# Substitutions in a minibinder against a bacterial DUF4864 domain-containing protein

Target, a bacterial DUF4864 domain-containing protein: MNSPDQTQNSPAESASPNPKLKPDEVIGLQLEALQKNDIPAPNSGIRTAFRFASPENRAATGPIERFIQLVKNPLYRPLLNHKSVKRAPIVVEDDVAQQRVTVTSADGEQIDYKFTMSKQNGGEYKDCWMTDGVERVSDEERQKELQRIASNNGHTAHQ

Starting binder, 64 residues: MKILKATGFFYASPDVEVPVASNIDDFDEDDYLFAVEYEDDDGNISTVYFFVKDDEVYKYIKEQ

In silico complex, binder last:
């Protein structure tokens, strides 16, 4: 019996906007690409994330050379080559989706980011989910969310 | 606190834990990252500007 979970190389390296991709899949492709940022070439992960940037995002953060520098500042650098990521349930309302993710950086720090996605309603990327923004969440807000989760889980009978 | 507007799609919460600069003239245009307009719990509106200098991020708060 052949296991279906045999890992192939991620398609994140060559992924591009596609109306068949759900917003959580688009976020996942970007996170996967950023985790191996310099494979196969320097900044390949960042270049993948830029391919999924909405036209409005590109106008605000491009060209690609500026986008690379924005991701490499200390606030966003933890996304690059991160050890792991935990993803909260995505919230989708109409053509907007948001997902909080907790990144464990290469240095072991845990940081929350919030992705905001929108489904394009026209143009070249019609019906594609694309990234409108990524917010770095403060450590205070992260700790408040951790306390909220712990309170909800405190009623679980599981040990 | 309530974020009202951000100047780009890469931004940070106004309360993110980075040093507060007292003088905006410490930074060049090339140091600039993004800005976030926000309303505090008392209803006061401020804009926080973020800069990177010597690989460290700073914020400068301008009250309305």
């Amino acid at each position: 019996m052949n296991s279906p979970d045999q890992t192939q190389n991620s398609p994140a390296e060559s992924a591009s906007p596609n109306p068949k991709l759900k917003p959580d899949e688009v976020i996942g492709l970007q996170l996967e690409a950023l985790q191996k940022n310099d494979i196969p070439a320097p900044n390949s992960g960042i270049r993948t994330a830029f391919r999924f940037a909405s036209p409005e995002n590109r106008a605000a953060t491009g060209p690609i050379e500026r986008f690379i520098q924005l991701v490499k500042n200390p606030l966003y650098r933890p996304l690059l080559n991160h050890k792991s990521v935990k993803r909260a349930p995505i919230v989708v309302e109409d053509d907007v989706a948001q997902q909080r993710v907790t990144v464990t950086s290469a240095d072991g720090e845990q940081i929350d980011y919030k992705f905001t996605m929108s489904k394009q309603n026209g143009g070249e990327y019609k019906d594609c989910w694309m990234t409108d923004g990524v917010e770095r969440v403060s450590d205070e807000e992260r700790q408040k969310e951790l306390q909220r989760i712990a309170s909800n889980n405190g009623h679980t009978a599981h040990q | 606190m309530k974020i009202l507007k951000a100047t780009g799609f890469f931004y940070a919460s106004p309360d993110v834990e980075v040093p507060v600069a007292s003088n905006i003239d410490d930074f060049d245009e090339d140091d600039y990252l993004f800005a976030v307009e926000y309303e505090d719990d008392d209803g006061n509106i401020s804009t926080v500007y973020f800069f990177v200098k010597d690989d460290e991020v700073y914020k400068y708060i301008k009250e309305q």

Binder residues 9 to 13 lie along a target strand, making backbone hydrogen bonds with its V134 and R136. Binder F10 rests against the target's F67, V71, Y76 and V134. Farther out, binder E17 meets target D139 and E140, and binder D55 forms a salt bridge with target R77.

All structures and outcomes here are computed predictions, not measurements.

## Y11G + S22P

Problem: Is Y11G + S22P likely to make the binder stickier?

Solution: No, binding is likely unchanged. G11 loses the ring's contact with target E135 but keeps the backbone hydrogen bonds, suggesting that the main chain matters most here. Binder position 22 makes no steady contact either way.

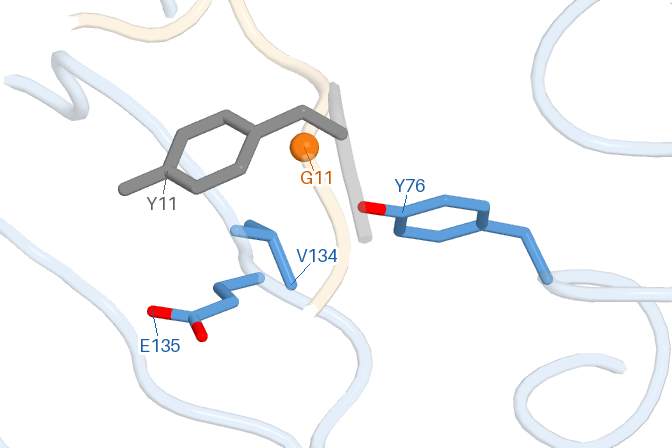
Y11G with target Y76, V134 and E135; the old side chain is gray, the new orange and target residues blue. Throughout, dashed lines are the polar contacts of just the one model drawn; the description keeps to bonds found in a majority of the models.

## E17P

Problem: Would E17P compromise the binder's hold?

Solution: Yes, it probably would. Binder E17 hydrogen-bonds to the backbone of target D139 and E140. Proline, with no polar side chain, makes no lasting contact, which may explain the loss.

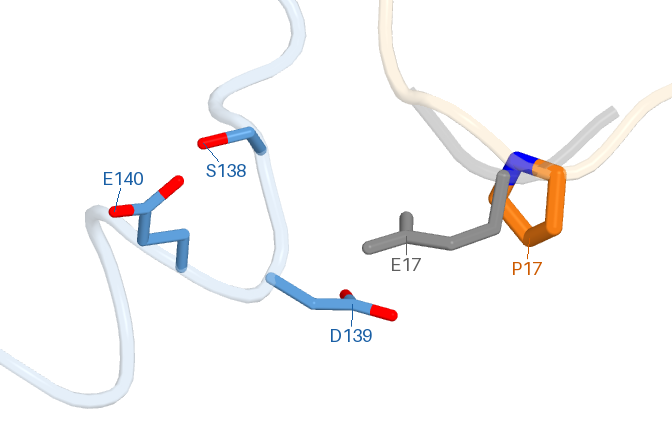
E17P with target S138, D139 and E140.

## F34I

Problem: Does F34I weaken or strengthen the grip?

Solution: It weakens the predicted grip. The ring grazes target L75 and Y76, whereas isoleucine makes no steady contact. Such light contact explains little, though the ring may also support the binder's fold.

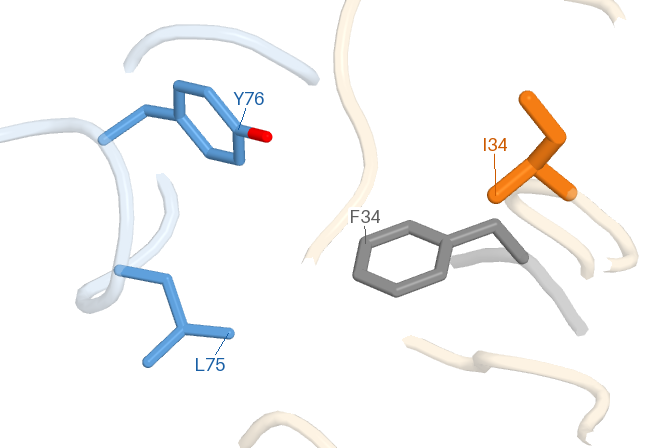
F34I with target L75 and Y76.

## D55S

Problem: Is D55S likely to make the binder stickier?

Solution: No, likely less sticky. Uncharged serine gives up the salt bridge to target R77 and only brushes target P74, although the lost bridge need not be the whole cause.

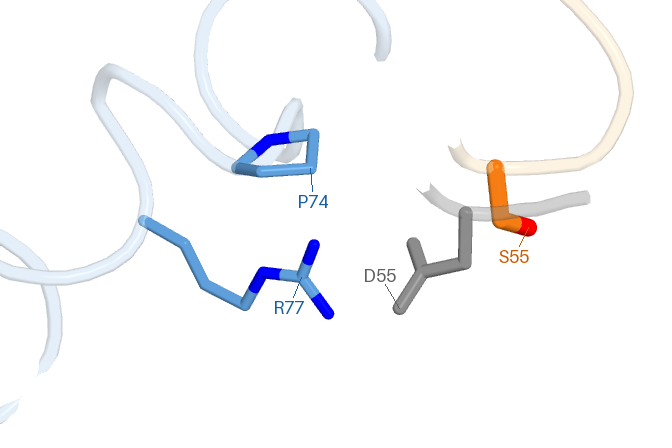
D55S with target P74 and R77.

## E17R

Problem: Would E17R loosen the hold?

Solution: Unlikely; the hold probably stays the same. Arginine trades hydrogen bonds to the target backbone for a salt bridge with target E140 and removes a like charge beside target D139. These effects may cancel.

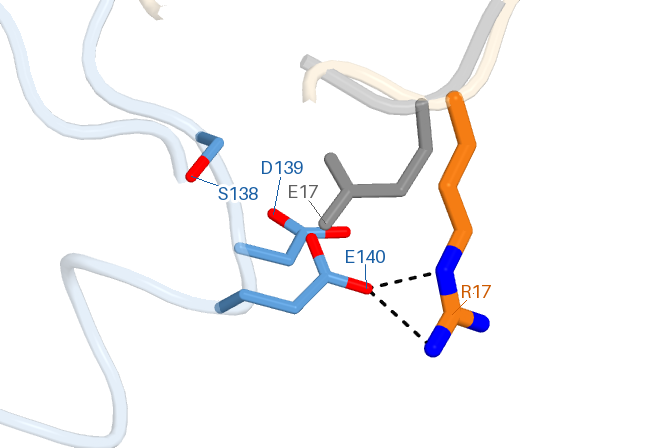
E17R with target S138, D139 and E140.

## F9M + F10Y

Problem: Does F9M + F10Y weaken or strengthen the grip?

Solution: It greatly strengthens the predicted grip, replacing the starting binder as the best design so far. Binder F9 lies against target E56, N57, A60, D132 and G133. Flexible M9 instead reaches target A53, T61, F67 and T131, and its backbone hydrogen-bonds to that threonine. Binder Y10 keeps the old ring's contacts and adds target L70 and L79. Better nonpolar packing is a plausible cause, but neither substitution can be credited alone.

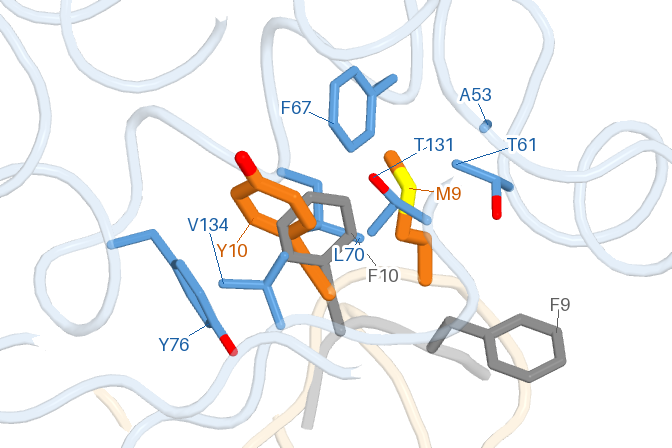
F9M + F10Y with target A53, T61, F67, L70, Y76, T131 and V134.

## M9Y + Y11K

Problem: Is M9Y + Y11K likely to make the binder stickier?

Solution: No, likely far less sticky. Y9 abandons methionine's packing partners for target E56, N57, A60 and D132. K11 keeps its backbone bonds but adds a charge and loses contact with target G133. Either could be responsible.

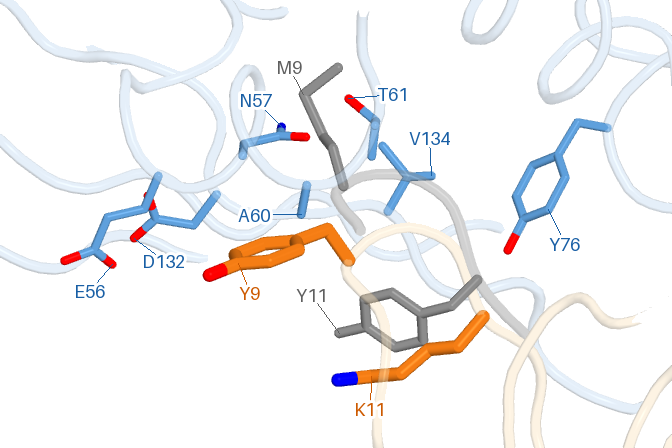
M9Y + Y11K with target E56, N57, A60, T61, Y76 and D132.

## Y10R + V16N

Problem: Would Y10R + V16N compromise the hold?

Solution: Yes, probably severely. The mutant cannot be placed reliably on the target, so its contacts are unknown. Arginine may suit the nonpolar surroundings of binder Y10 poorly, but binder V16, which touches target S138, changes too.

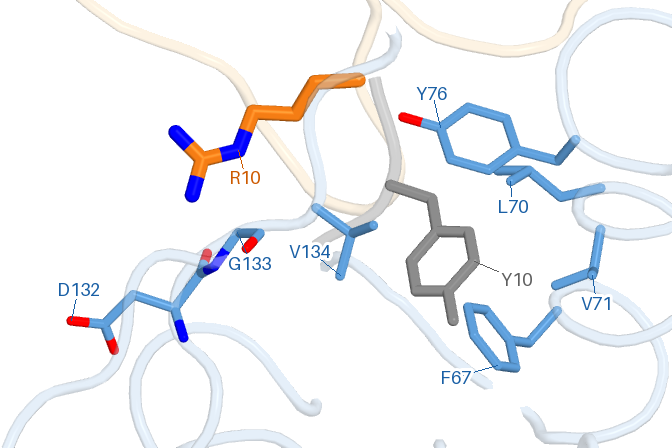
Y10R overlaid on the earlier pose, with target F67, L70, V71 and Y76.

## A35S

Problem: Does A35S weaken or strengthen the grip?

Solution: It strengthens the modelled grip and is carried forward. Neither alanine nor serine steadily touches the target, so the contacts do not explain the gain.

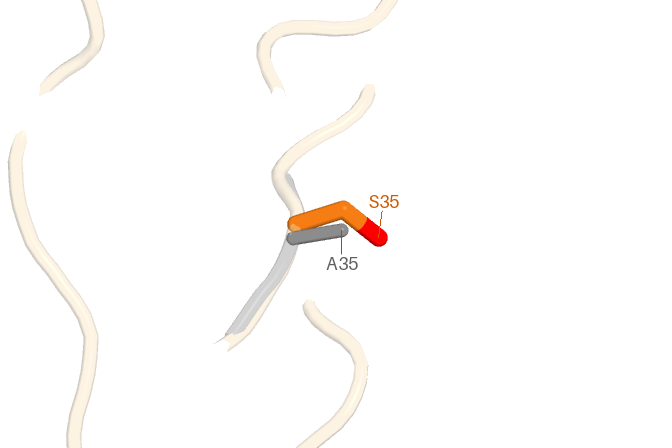
A35S, with no target residue near enough to draw.

## D55M

Problem: Is D55M likely to make the binder stickier?

Solution: No, likely unchanged. Methionine loses the salt bridge and merely skims target P74 and R77. Despite the serine result, the bridge appears dispensable in this design.

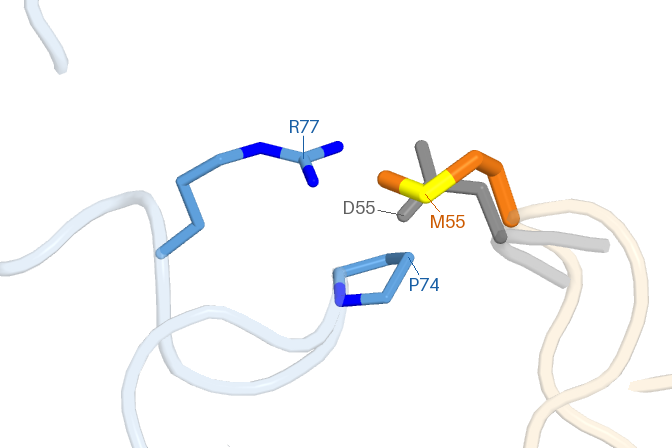
D55M with target P74 and R77.

## Y11K + D55E

Problem: Would Y11K + D55E undermine the hold?

Solution: Yes, a large loss is predicted. Binder Y11 normally pairs with the target strand, and binder D55 with target R77. No dependable binding arrangement emerges for the mutant, so contacts cannot assign the blame.

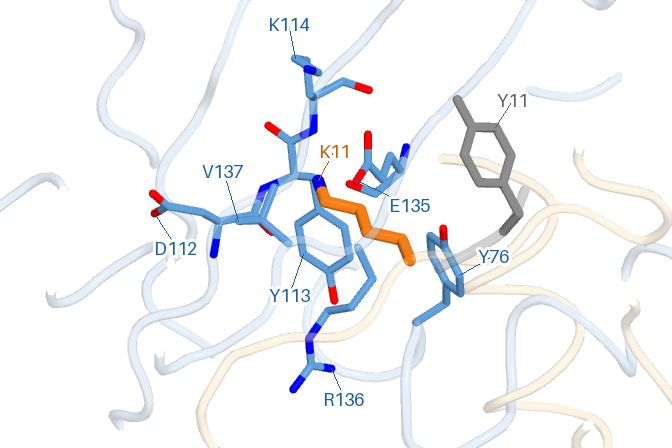
Y11K overlaid on the earlier pose, with target Y76, K114, E135 and R136.

## L33P + D55E

Problem: Does L33P + D55E weaken or strengthen the grip?

Solution: It sharply weakens the predicted grip. P33 loses packing against target N73 and a backbone hydrogen bond to target R66, and proline may distort the binder strand. E55, though still acidic, loses the salt bridge. Their effects cannot be separated.

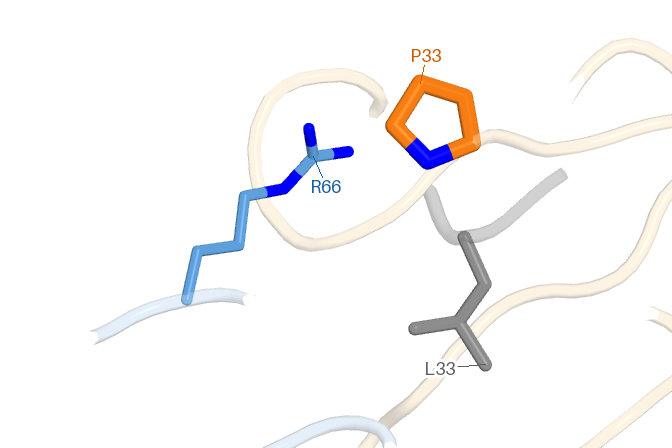
L33P with target R66, the old binder overlaid on the new pose.

## S46A

Problem: Is S46A likely to make the binder stickier?

Solution: No, likely about the same. Neither side chain makes lasting contact with the target, and the hydroxyl seems expendable.

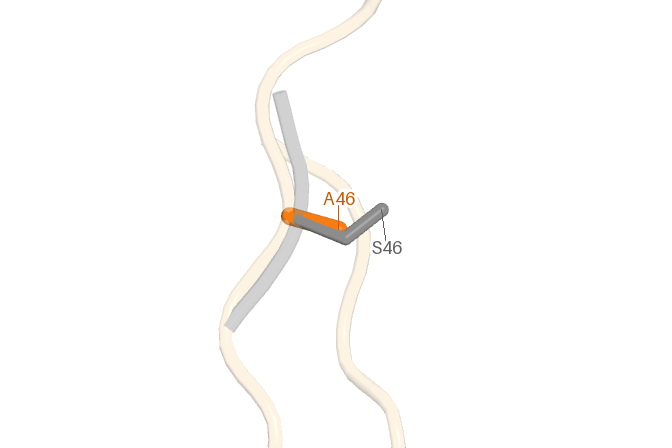
S46A, with no target residue near enough to draw.

## Y11R

Problem: Would Y11R compromise the hold?

Solution: Yes, it likely would. Arginine keeps the backbone bonds and gains a hydrogen bond to the backbone of target D132, but loses contact with target G133. Elsewhere, packing against target L79 and N73 disappears. Since the glycine mutant is tolerated, a long, positive side chain seems a likelier cause than the missing ring.

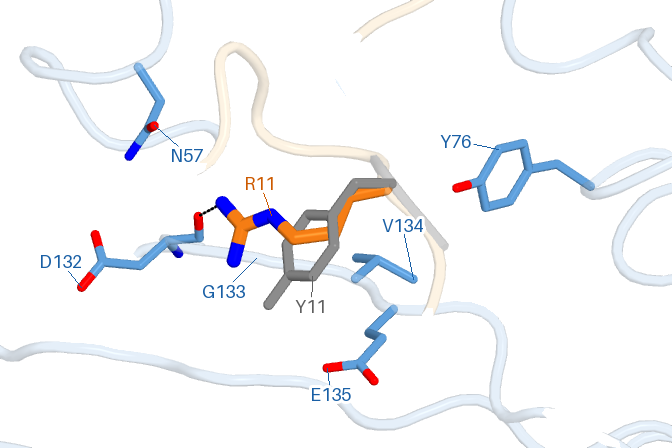
Y11R with target Y76, D132, G133, V134 and E135.

## I3K + M9W

Problem: Does I3K + M9W weaken or strengthen the grip?

Solution: It greatly weakens the computed grip, although K3 turns a glancing contact with target E135 into a salt bridge. Like the other rings at this position, W9 lies against target E56, N57, A60 and D132. It may be too bulky for methionine's site, but its effect is not isolated.

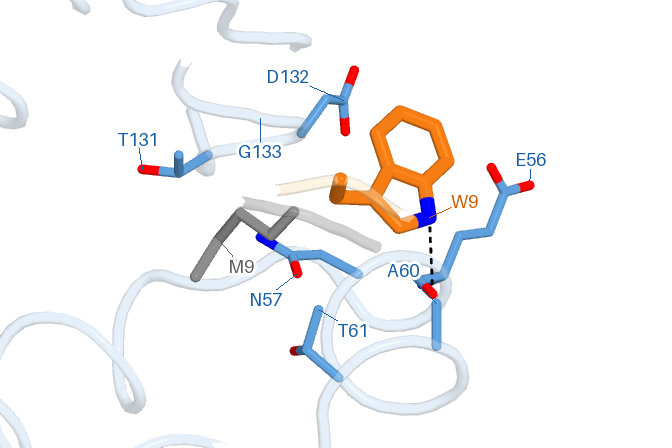
M9W with target E56, N57, A60, T61, T131 and D132.

## Y10I

Problem: Is Y10I likely to make the binder stickier?

Solution: Yes, likely stickier, and this mutant becomes the best design so far. Isoleucine retains target F67, L70, V71 and Y76 while giving up L79 and V134. Binder Y11 now rests against target V134, and binder F34 against target Y76. A compact, branched side chain suits a strand and may let its neighbors settle closer.

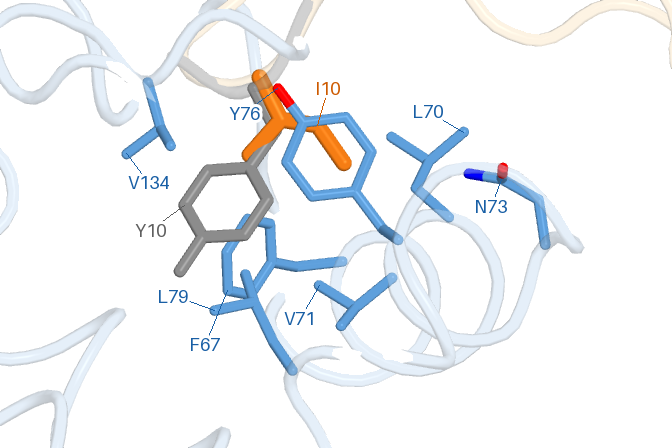
Y10I with target F67, L70, V71, Y76, L79 and V134.

## L33F

Problem: Would L33F loosen the hold?

Solution: Yes, probably by a lot. The ring keeps leucine's contact with target N73 and adds target L70 and Y76. However, binder E17 loses its contact with target S138 and its hydrogen bond to target E140. The added bulk may shift the binder unfavorably.

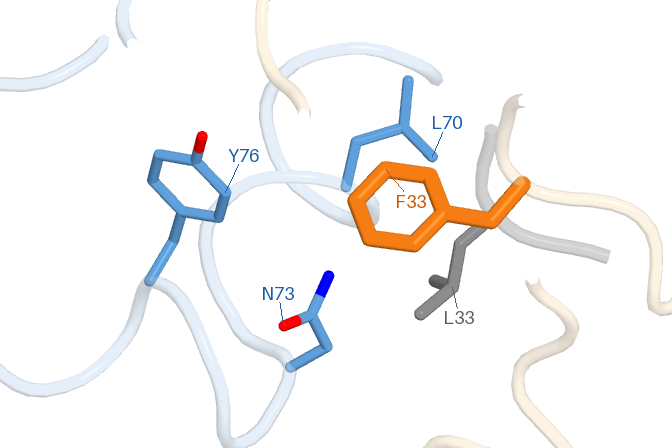
L33F with target L70, N73 and Y76.

## F34N

Problem: Does F34N weaken or strengthen the grip?

Solution: The predicted grip is far weaker. Small, polar asparagine loses the packing against target Y76, and binder M9 loses touch with target A53 and T61. Together with F34I, this suggests that the ring braces the interface.

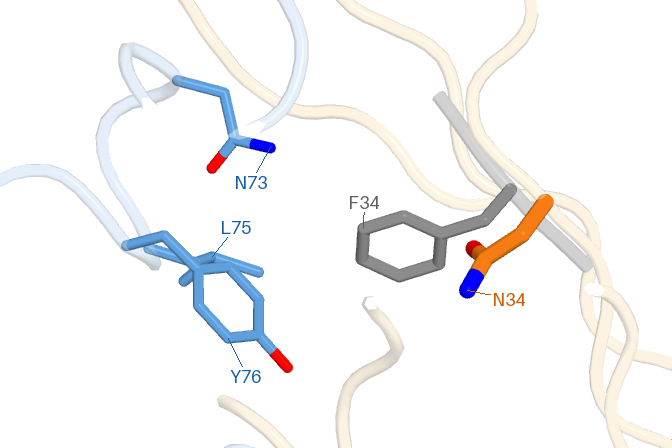
F34N with target N73, L75 and Y76.

## I3L + I10R

Problem: Is I3L + I10R likely to make the binder stickier?

Solution: No, likely much less sticky. R10 gains contact with target V134 but loses target L70 and V71, and brings charge to a nonpolar patch. L3 loses only a faint contact with target E135, so arginine is the likelier, though unproven, cause.

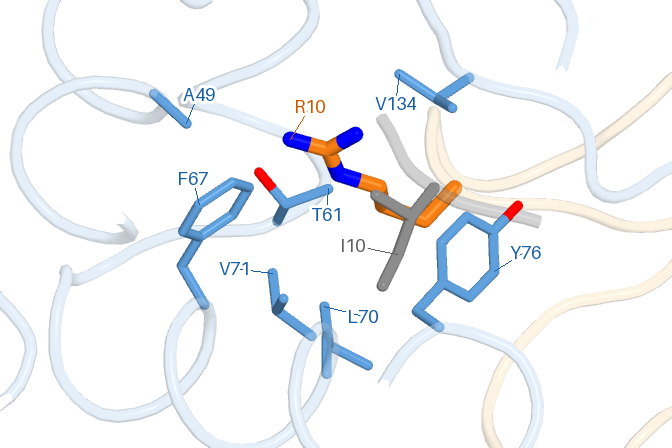
I10R with target F67, L70, V71, Y76 and V134.

## What this target wants from a binder

The best design overall carries F9M + F10I + A35S and is predicted to bind far better than the starting binder.

Final sequence: MKILKATGMIYASPDVEVPVASNIDDFDEDDYLFSVEYEDDDGNISTVYFFVKDDEVYKYIKEQ

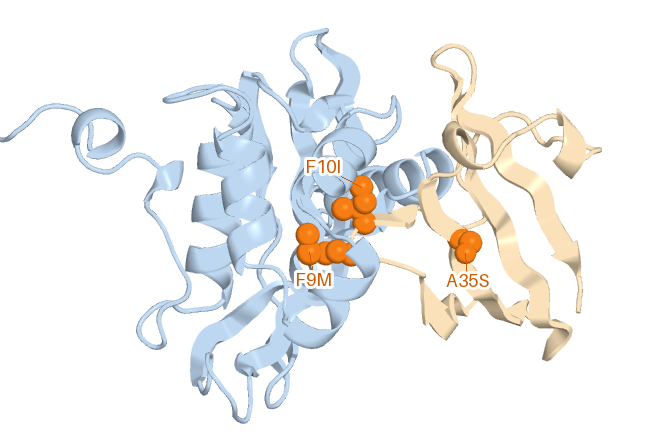
The final complex, with the target pale blue, the binder pale orange and side chains that differ from the start as orange spheres.

The predictions favor a binder whose backbone at positions 9 to 13 pairs with target V134 and R136, supported by well-fitted nonpolar side chains. These are flexible methionine at 9 near target T61 and F67, isoleucine at 10 against target F67, L70, V71 and Y76, leucine at 33 beside target N73, and phenylalanine at 34 against target Y76.

They also favor serine at binder position 35, for reasons the contacts leave open. Position 17 accepts glutamate or arginine, and position 55 aspartate or methionine.

In the binder, the predictions disfavor arginine at 11, proline at 17, phenylalanine at 33, removal of the ring at 34 and serine at 55. Rings at 9, arginine at 10, lysine at 11, proline at 33 and glutamate at 55 also look risky, although that evidence comes only from paired substitutions.